How does a small helical protein get a grip on a surface where greasy side chains, exposed backbone and charges of both signs lie side by side? That was the problem posed by this site on an antibiotic biosynthesis monooxygenase from Chloroflexota. Covering the nonpolar parts releases water, but any polar group buried along the way needs a new partner.

Here is the target: MLDRHVRVVARIIAQPDAIDEVRSVLIDLIEPTRQESGCVAYEVLQADDRPAQFVVLEIWATRTDFQQHMESDHFNRAADRLAKVVAETPSILSYTDIS

And here is the starting minibinder, 66 residues long: NAARARAIRRVIRQSQRELRELQQRLRDLRAEAGDDPSEDQEATDDFLLPRINFLHRFIPALRRAQ

A model of the two together, with the target as the first chain:
Amino acid sequence: MLDRHVRVVARIIAQPDAIDEVRSVLIDLIEPTRQESGCVAYEVLQADDRPAQFVVLEIWATRTDFQQHMESDHFNRAADRLAKVVAETPSILSYTDIS
Amino acid sequence: NAARARAIRRVIRQSQRELRELQQRLRDLRAEAGDDPSEDQEATDDFLLPRINFLHRFIPALRRAQ
């Protein structure tokens, strides 16, 4: 009842020698994630001047939908692959739209 | 290689520190709320628990990657 669209920004930093590996993990995550019924938007970005830095911009219909995404097989498989190749713990934060 | 192994160990320490901090924050918030959590408290738990659960899964994945 009180569920609102949840906006999420994830930030993933690749180890210097693993940029292509991180890119591949994040690309593989796109289609299964967009097929989740609660996924309103899912976009993966790579920084122009810092190719090891990736950002994922997400919009979920409800908090429950976002929580289910983080429990999905495709999310957990991506997390397992990232563990080998990230330079920092992935940041995954939710935000309120103040516009 | 050695650089990759060092990075993994560093990420483990970072993840463990964050997990400990979030678990303490959750305990503190629940202690303040007692048996009657407000709507704001429940919303805060809804943001903290997914991150805690992620770290509980991610730390073992990091250890397996060592």
């Amino acid at each position: 009842m009180l569920d609102r669209h949840v906006r999420v920004v994830a930030r993933i930093i690749a180890q210097p020698d693993a940029i292509d590996e991180v890119r591949s993990v994040l690309i593989d995550l796109i289609e299964p994630t967009r097929q989740e019924s609660g996924c309103v938007a899912y976009e993966v970005l790579q920084a122009d001047d810092r190719p090891a830095q990736f950002v994922v911009l997400e919009i979920w219909a409800t908090r429950t939908d976002f929580q289910q995404h983080m429990e999905s097989d495709h999310f957990n498989r991506a997390a397992d692959r990232l563990a080998k190749v990230v330079a920092e713990t992935p940041s995954i934060l939710s935000y309120t739209d103040i516009s | 290689n050695a650089a990759r192994a060092r990075a993994i160990r560093r990420v483990i320490r970072q993840s463990q520190r964050e997990l400990r901090e979030l678990q303490q924050r959750l305990r503190d918030l629940r202690a303040e709320a007692g048996d009657d959590p407000s709507e704001d408290q429940e919303a805060t738990d809804d943001f903290l628990l997914p991150r805690i659960n992620f770290l509980h899964r991610f730390i073992p994945a990091l250890r397996r990657a060592q």

Every structure and outcome you will meet is a computational prediction, and nothing was measured in an assay.

The binder's first helix lay along target loops around Q15 and V86 to T89. Its second crossed the target's helices from R63 to K84 and reached the strand at S94. Each trial mutated the best binder so far, which I'll call the parent sequence.

## Trial 1: R4Y/A65E

Binder R4, in the first helix, hydrogen-bonded to target Q15 and formed a salt bridge with D17, while A65, in the second, rested on target K84. According to the prediction, R4Y/A65E bound far worse than the parent sequence.

Y4 only grazed target K84, and E65 kept the alanine's contact. Losing the arginine's polar interactions was a plausible cause, though the two mutations were not separated.

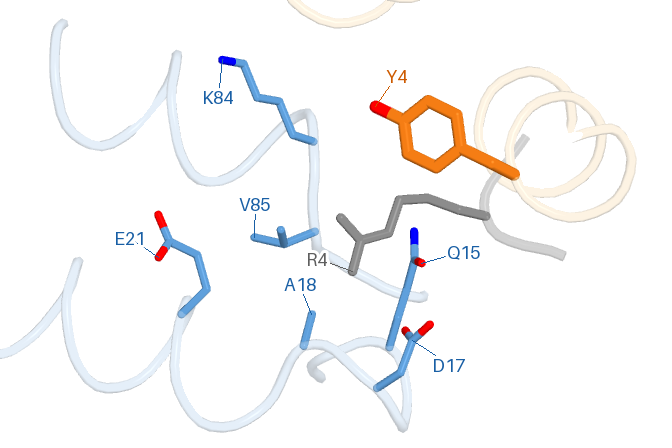
R4Y near target Q15, D17 and K84, with the old side chain gray, the new one orange and target residues blue. In every panel, a dashed line is a polar contact in that particular model; the text goes by what most predictions agree on, which may be fewer bonds.

## Trial 2: V11I/R64F

Binder V11 nestled against the target loop from V86 to T89, and R64 paired with target D80. With V11I/R64F installed, the design was predicted to be a far inferior binder.

I11 touched the same loop, F64 found no lasting partner, and binder Q14 lost its hydrogen bonds to target T89. The extra bulk at position 11 may have disturbed the fit, or the exposed phenylalanine may have been costly.

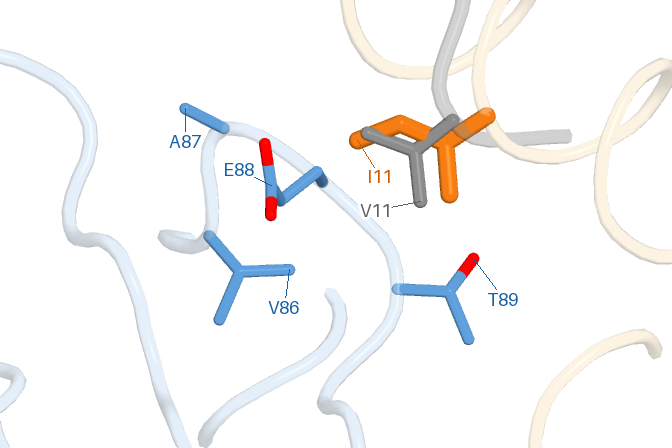
V11I beside target V86, A87, E88 and T89.

## Trial 3: P50N/F58Y

In the second helix, P50 leaned on target Q67, and F58 sat among target A79, A83, T89 and P90. As a variant of the parent sequence, P50N/F58Y was modelled as a weaker binder.

N50 made only glancing contacts. Y58 kept the ring's neighbours, but binder Q14 again lost its hydrogen bonds. Both mutations added polar groups where nonpolar ones may have fitted better.

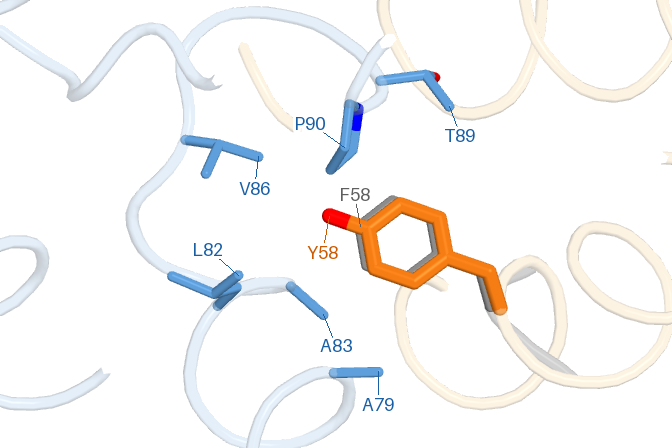
F58Y among target A79, A83, T89 and P90.

## Trial 4: R10M/L62I

Binder R10 just brushed target A87, and L62 lay against target A83. The prediction put R10M/L62I far behind the parent sequence.

M10 made no consistent contact, and I62 still met A83. Binder V11 slipped off target T89, and binder F58 off target A79, but these modest changes did not explain so large a drop.

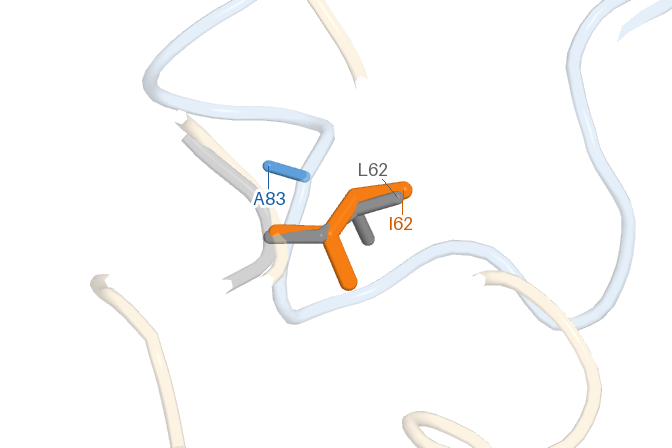
L62I next to target A83.

## Trial 5: R51Y/A65L

Binder R51 hydrogen-bonded to the backbone of target P90, and A65 touched target K84. The computed binding outlook for R51Y/A65L was neutral, so the parent sequence stayed.

Y51 kept the hydrogen bond and added packing against target S91 and I92, while L65 also reached target A83. Losses elsewhere, including binder R64's salt bridge, may have cancelled those gains.

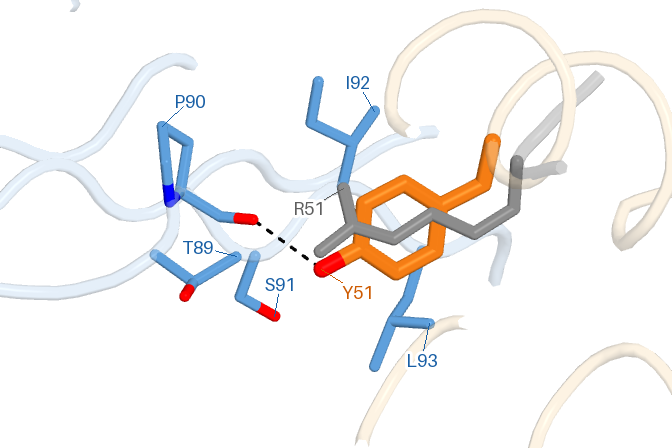
R51Y alongside target P90, S91 and I92.

## Trial 6: R4Y/A61I

Binder R4 engaged target Q15 and D17, whereas A61 scarcely reached target D80 and A83. The predicted affinity of R4Y/A61I, set against the parent sequence, came out far behind.

Y4 lay on target K84 and bonded to its backbone, and I61 pressed against target A79 and D80. These contacts apparently could not make up for the losses, which included salt bridges to target D17 and D80.

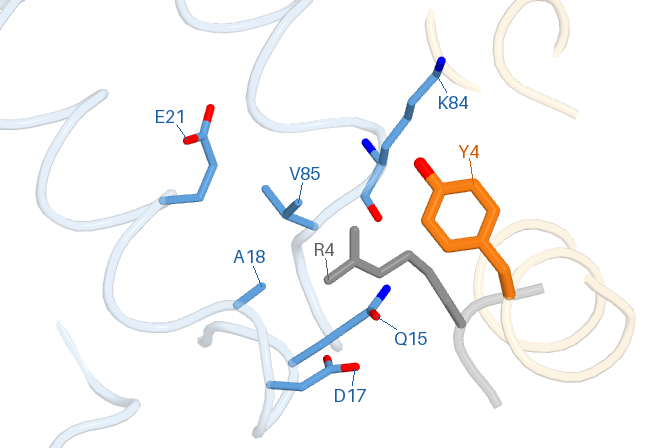
R4Y with target Q15, D17, E21 and K84.

## Trial 7: E18I/E39G

E18, in the first helix, only skimmed target T89, and E39, in the second, had no regular partner on the target. According to the prediction, E18I/E39G bound better, and it became the parent sequence.

I18 packed against T89, while G39 stayed out of the interface. Threonine offers a methyl group, so a nonpolar neighbour probably suited it better than a carboxylate. Removing negative charge at either position may also have helped.

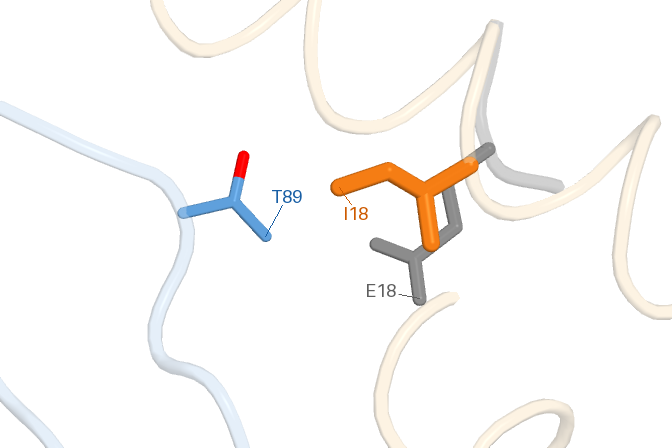
E18I beside target T89.

## Trial 8: L49V/P50I

In this new parent sequence, P50 rested on target F66, and L49 had no stable contact with the target. With L49V/P50I installed, the design was predicted to be a superior binder, and both mutations were carried forward.

I50 spanned target F66, Q67 and M70, while V49 remained uninvolved. Binder A43 now met target R63, F47 met target F66, and R51 bonded to the backbone of target I92. Fuller coverage of this largely nonpolar patch seemed the likeliest reason, although neither mutation was tried alone.

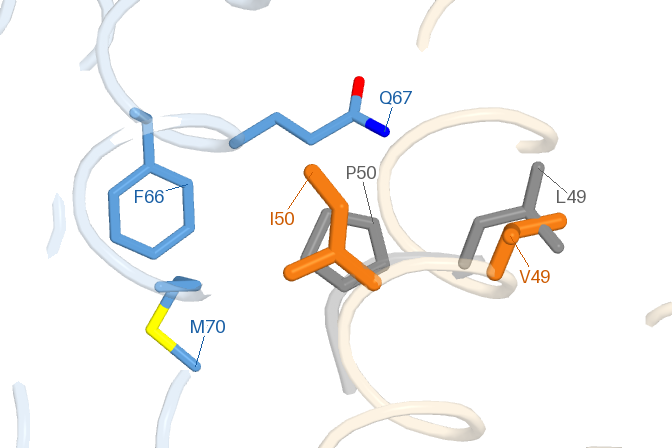
P50I and L49V, shown with target F66, Q67 and M70.

## Trial 9: A43D/R51D

Binder A43 touched target R63, and R51 held the backbone of target I92. As a variant of the parent sequence, A43D/R51D was a weaker binder in the model.

D43 gained a salt bridge with R63, but D51 hardly reached I92, and binder F58 lost target L82 and V86. Aspartate is short and cannot donate arginine's hydrogen bond, which may have outweighed the new charge pair.

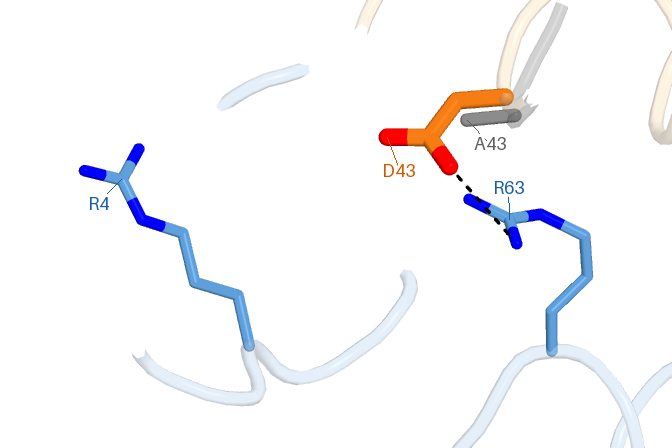
A43D with the target's R63 and the target's own R4.

## Trial 10: R4P/R51H

By now binder R4 paired with both D17 and E21 of the target, while R51 bonded to target I92. R4P/R51H was expected to come out behind the parent sequence.

P4 lost hold of the target, H51 merely brushed I92, and binder F58 again lost target L82 and V86. Either shortened side chain could have been responsible.

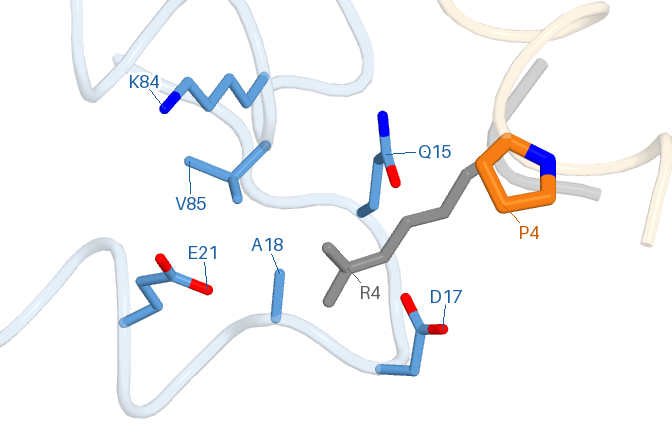
R4P near target Q15, D17 and E21.

## Trial 11: D46Y/R57E

Binder D46 formed a salt bridge with target R63, and R57 hydrogen-bonded to target N76 and the backbone of M70. The predicted binding outlook for D46Y/R57E was negative.

Y46 lay against R63 and bonded to its backbone, E57 had no dependable contact, and binder R51 lost its hydrogen bond. Giving up a charge pair, or placing an acid near target D80, could have accounted for the decline.

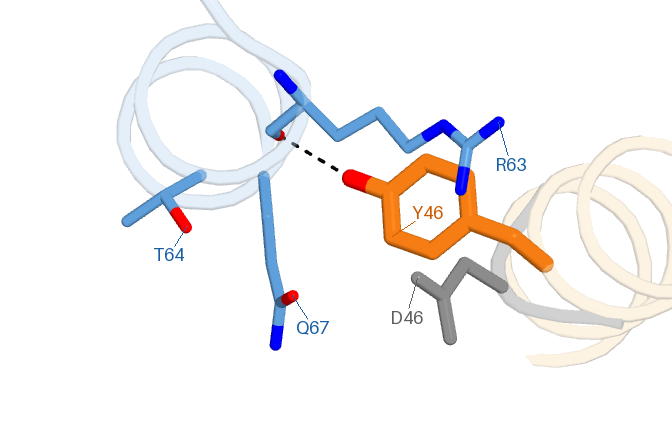
D46Y beside target R63, T64 and Q67.

## Trial 12: I18L/R64A

Binder I18 sat against target T89, and R64 paired with target D80. The computed affinity of I18L/R64A came out about even with the parent sequence, which was kept.

L18 touched T89 only lightly, and A64 lost the salt bridge. That suggested the bridge was dispensable, as solvent-exposed ones often are, and that close packing at position 18 was not the whole story in trial 7.

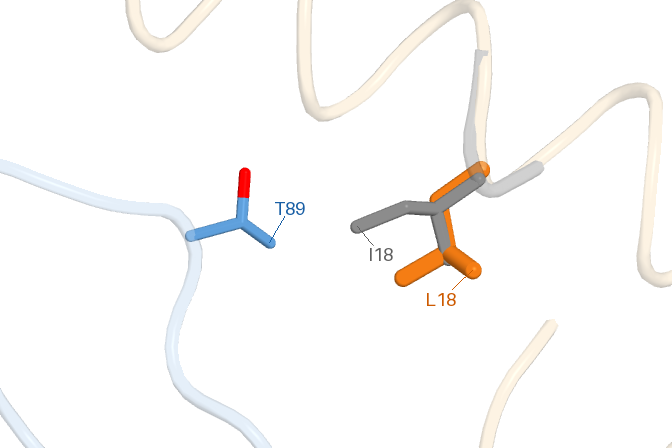
I18L next to target T89.

## Trial 13: R4K/R57H

Binder R4 bridged target D17 and E21, while R57 bonded to target M70 and N76. According to the prediction, R4K/R57H bound much like the parent sequence, and it was not adopted.

K4 lost both salt bridges and only grazed target Q15 and K84. H57 rested on N76 and hydrogen-bonded to target D80. Perhaps positive charge at position 4 was enough without a fixed pairing, or perhaps the histidine compensated.

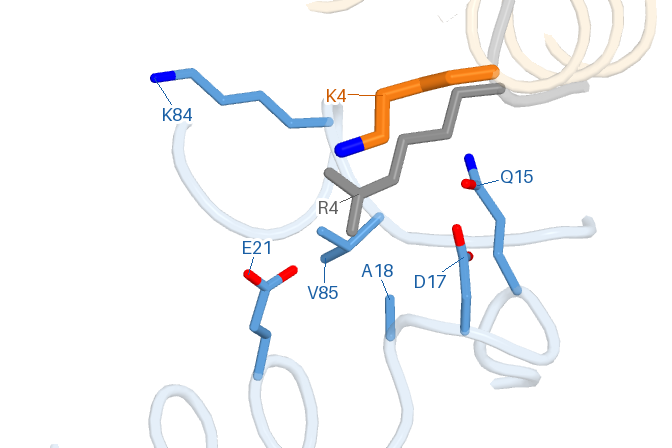
R4K among target Q15, D17, E21 and K84.

## Trial 14: V11A/A43H

Binder V11 covered target V86, A87 and E88, and A43 touched target R63. With V11A/A43H installed, the design was predicted to be an inferior binder.

A11 packed only against E88, though its backbone bonded to target T89, and H43 added a hydrogen bond to R63. Alanine was probably too small for the loop, but a cost from the histidine could not be excluded.

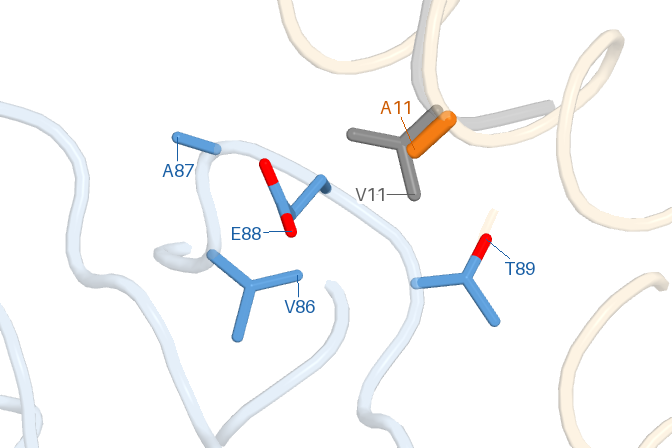
V11A facing the target loop from V86 to T89.

## Trial 15: Q14V/D40G

Binder Q14 lay against target E88 and T89, hydrogen-bonding to the threonine's side chain and backbone, while D40 sat outside the interface. As a variant of the parent sequence, Q14V/D40G was computed to be a weaker binder.

V14 scarcely met T89, and G40 remained out of contact. Valine's side chain cannot make those hydrogen bonds, which was a likely cost, and glycine may also have loosened the second helix.

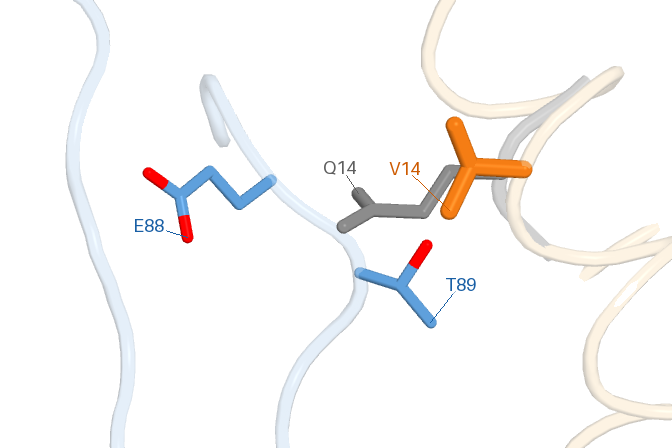
Q14V beside target E88 and T89.

## Trial 16: F47M/R64L

Binder F47 contacted target F66 and S94, and R64 paired with target D80. F47M/R64L was expected to come out level with the parent sequence, which stayed in place.

M47 kept both contacts, suggesting that a flexible nonpolar chain could stand in for the ring. L64 gave up the salt bridge, again at no apparent cost.

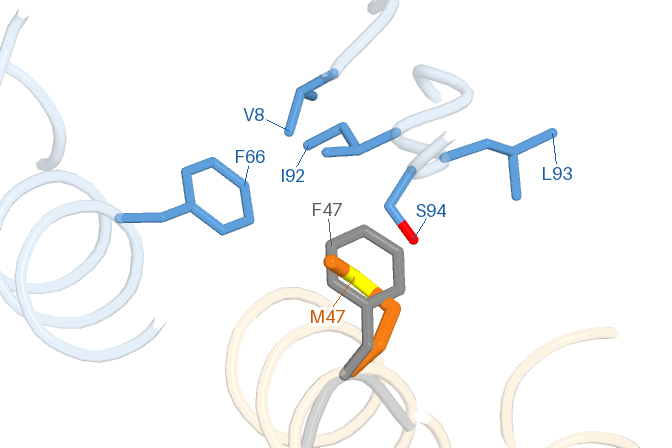
F47M with target F66, I92, L93 and S94.

## Trial 17: I50P/R51I

Binder I50 covered target F66, Q67 and M70, and R51 bonded to the backbone of target I92. The predicted affinity of I50P/R51I came out about even, so the parent sequence was retained.

The restored proline touched the same residues as the isoleucine, and I51 packed against target F66 and I92. Proline was therefore tolerable here, possibly because its new neighbour helped cover the patch.

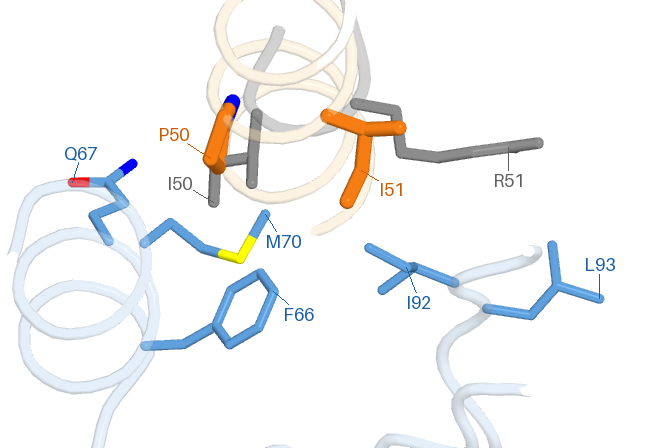
I50P and R51I near target F66, Q67, M70 and I92.

## What this target wants

The best design came from trial 8. It carried E18I/E39G/L49V/P50I and was predicted to bind far better than the start, with a confidently modelled interface.

Here is its sequence: NAARARAIRRVIRQSQRILRELQQRLRDLRAEAGDDPSGDQEATDDFLVIRINFLHRFIPALRRAQ

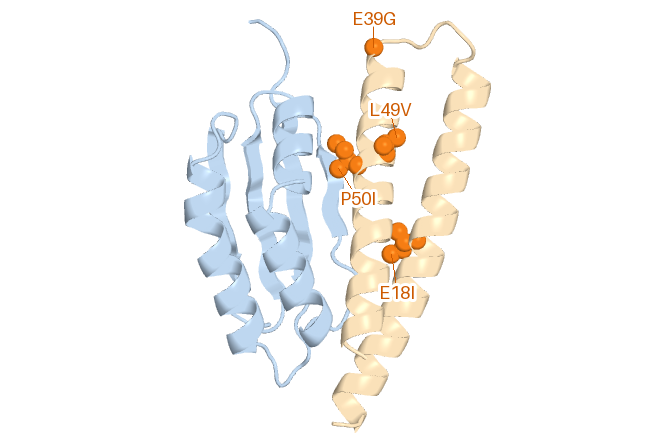
The final complex, with the target pale blue, the binder pale orange and side chains that differ from the start as orange spheres.

So what should you take away? On the binder's second helix, the predictions favor nonpolar cover for the target patch around F66, M70 and I92: phenylalanine or methionine at 47, and isoleucine at 50 or, with proline there, at 51. Binder F54 and F58 covered the adjoining surface around target F75, A83 and P90, although F54 was never varied. Position 51 accommodated arginine, tyrosine or isoleucine, whereas designs with aspartate or histidine fell behind.

On the first helix, they favor a close fit to the target loop ending at T89, with valine at 11, hydrogen-bonding glutamine at 14 and an aliphatic residue at 18. Around the rim, they favor a positive charge at binder position 4, an acid at 46 facing target R63, and a hydrogen-bond donor at 57. The salt bridge from position 64 looked optional.

They argue against resizing binder V11, adding polarity at 50 and 58, putting an acid at 57, or combining R10M with L62I. Because every mutation came with a partner, each of these preferences remains an inference.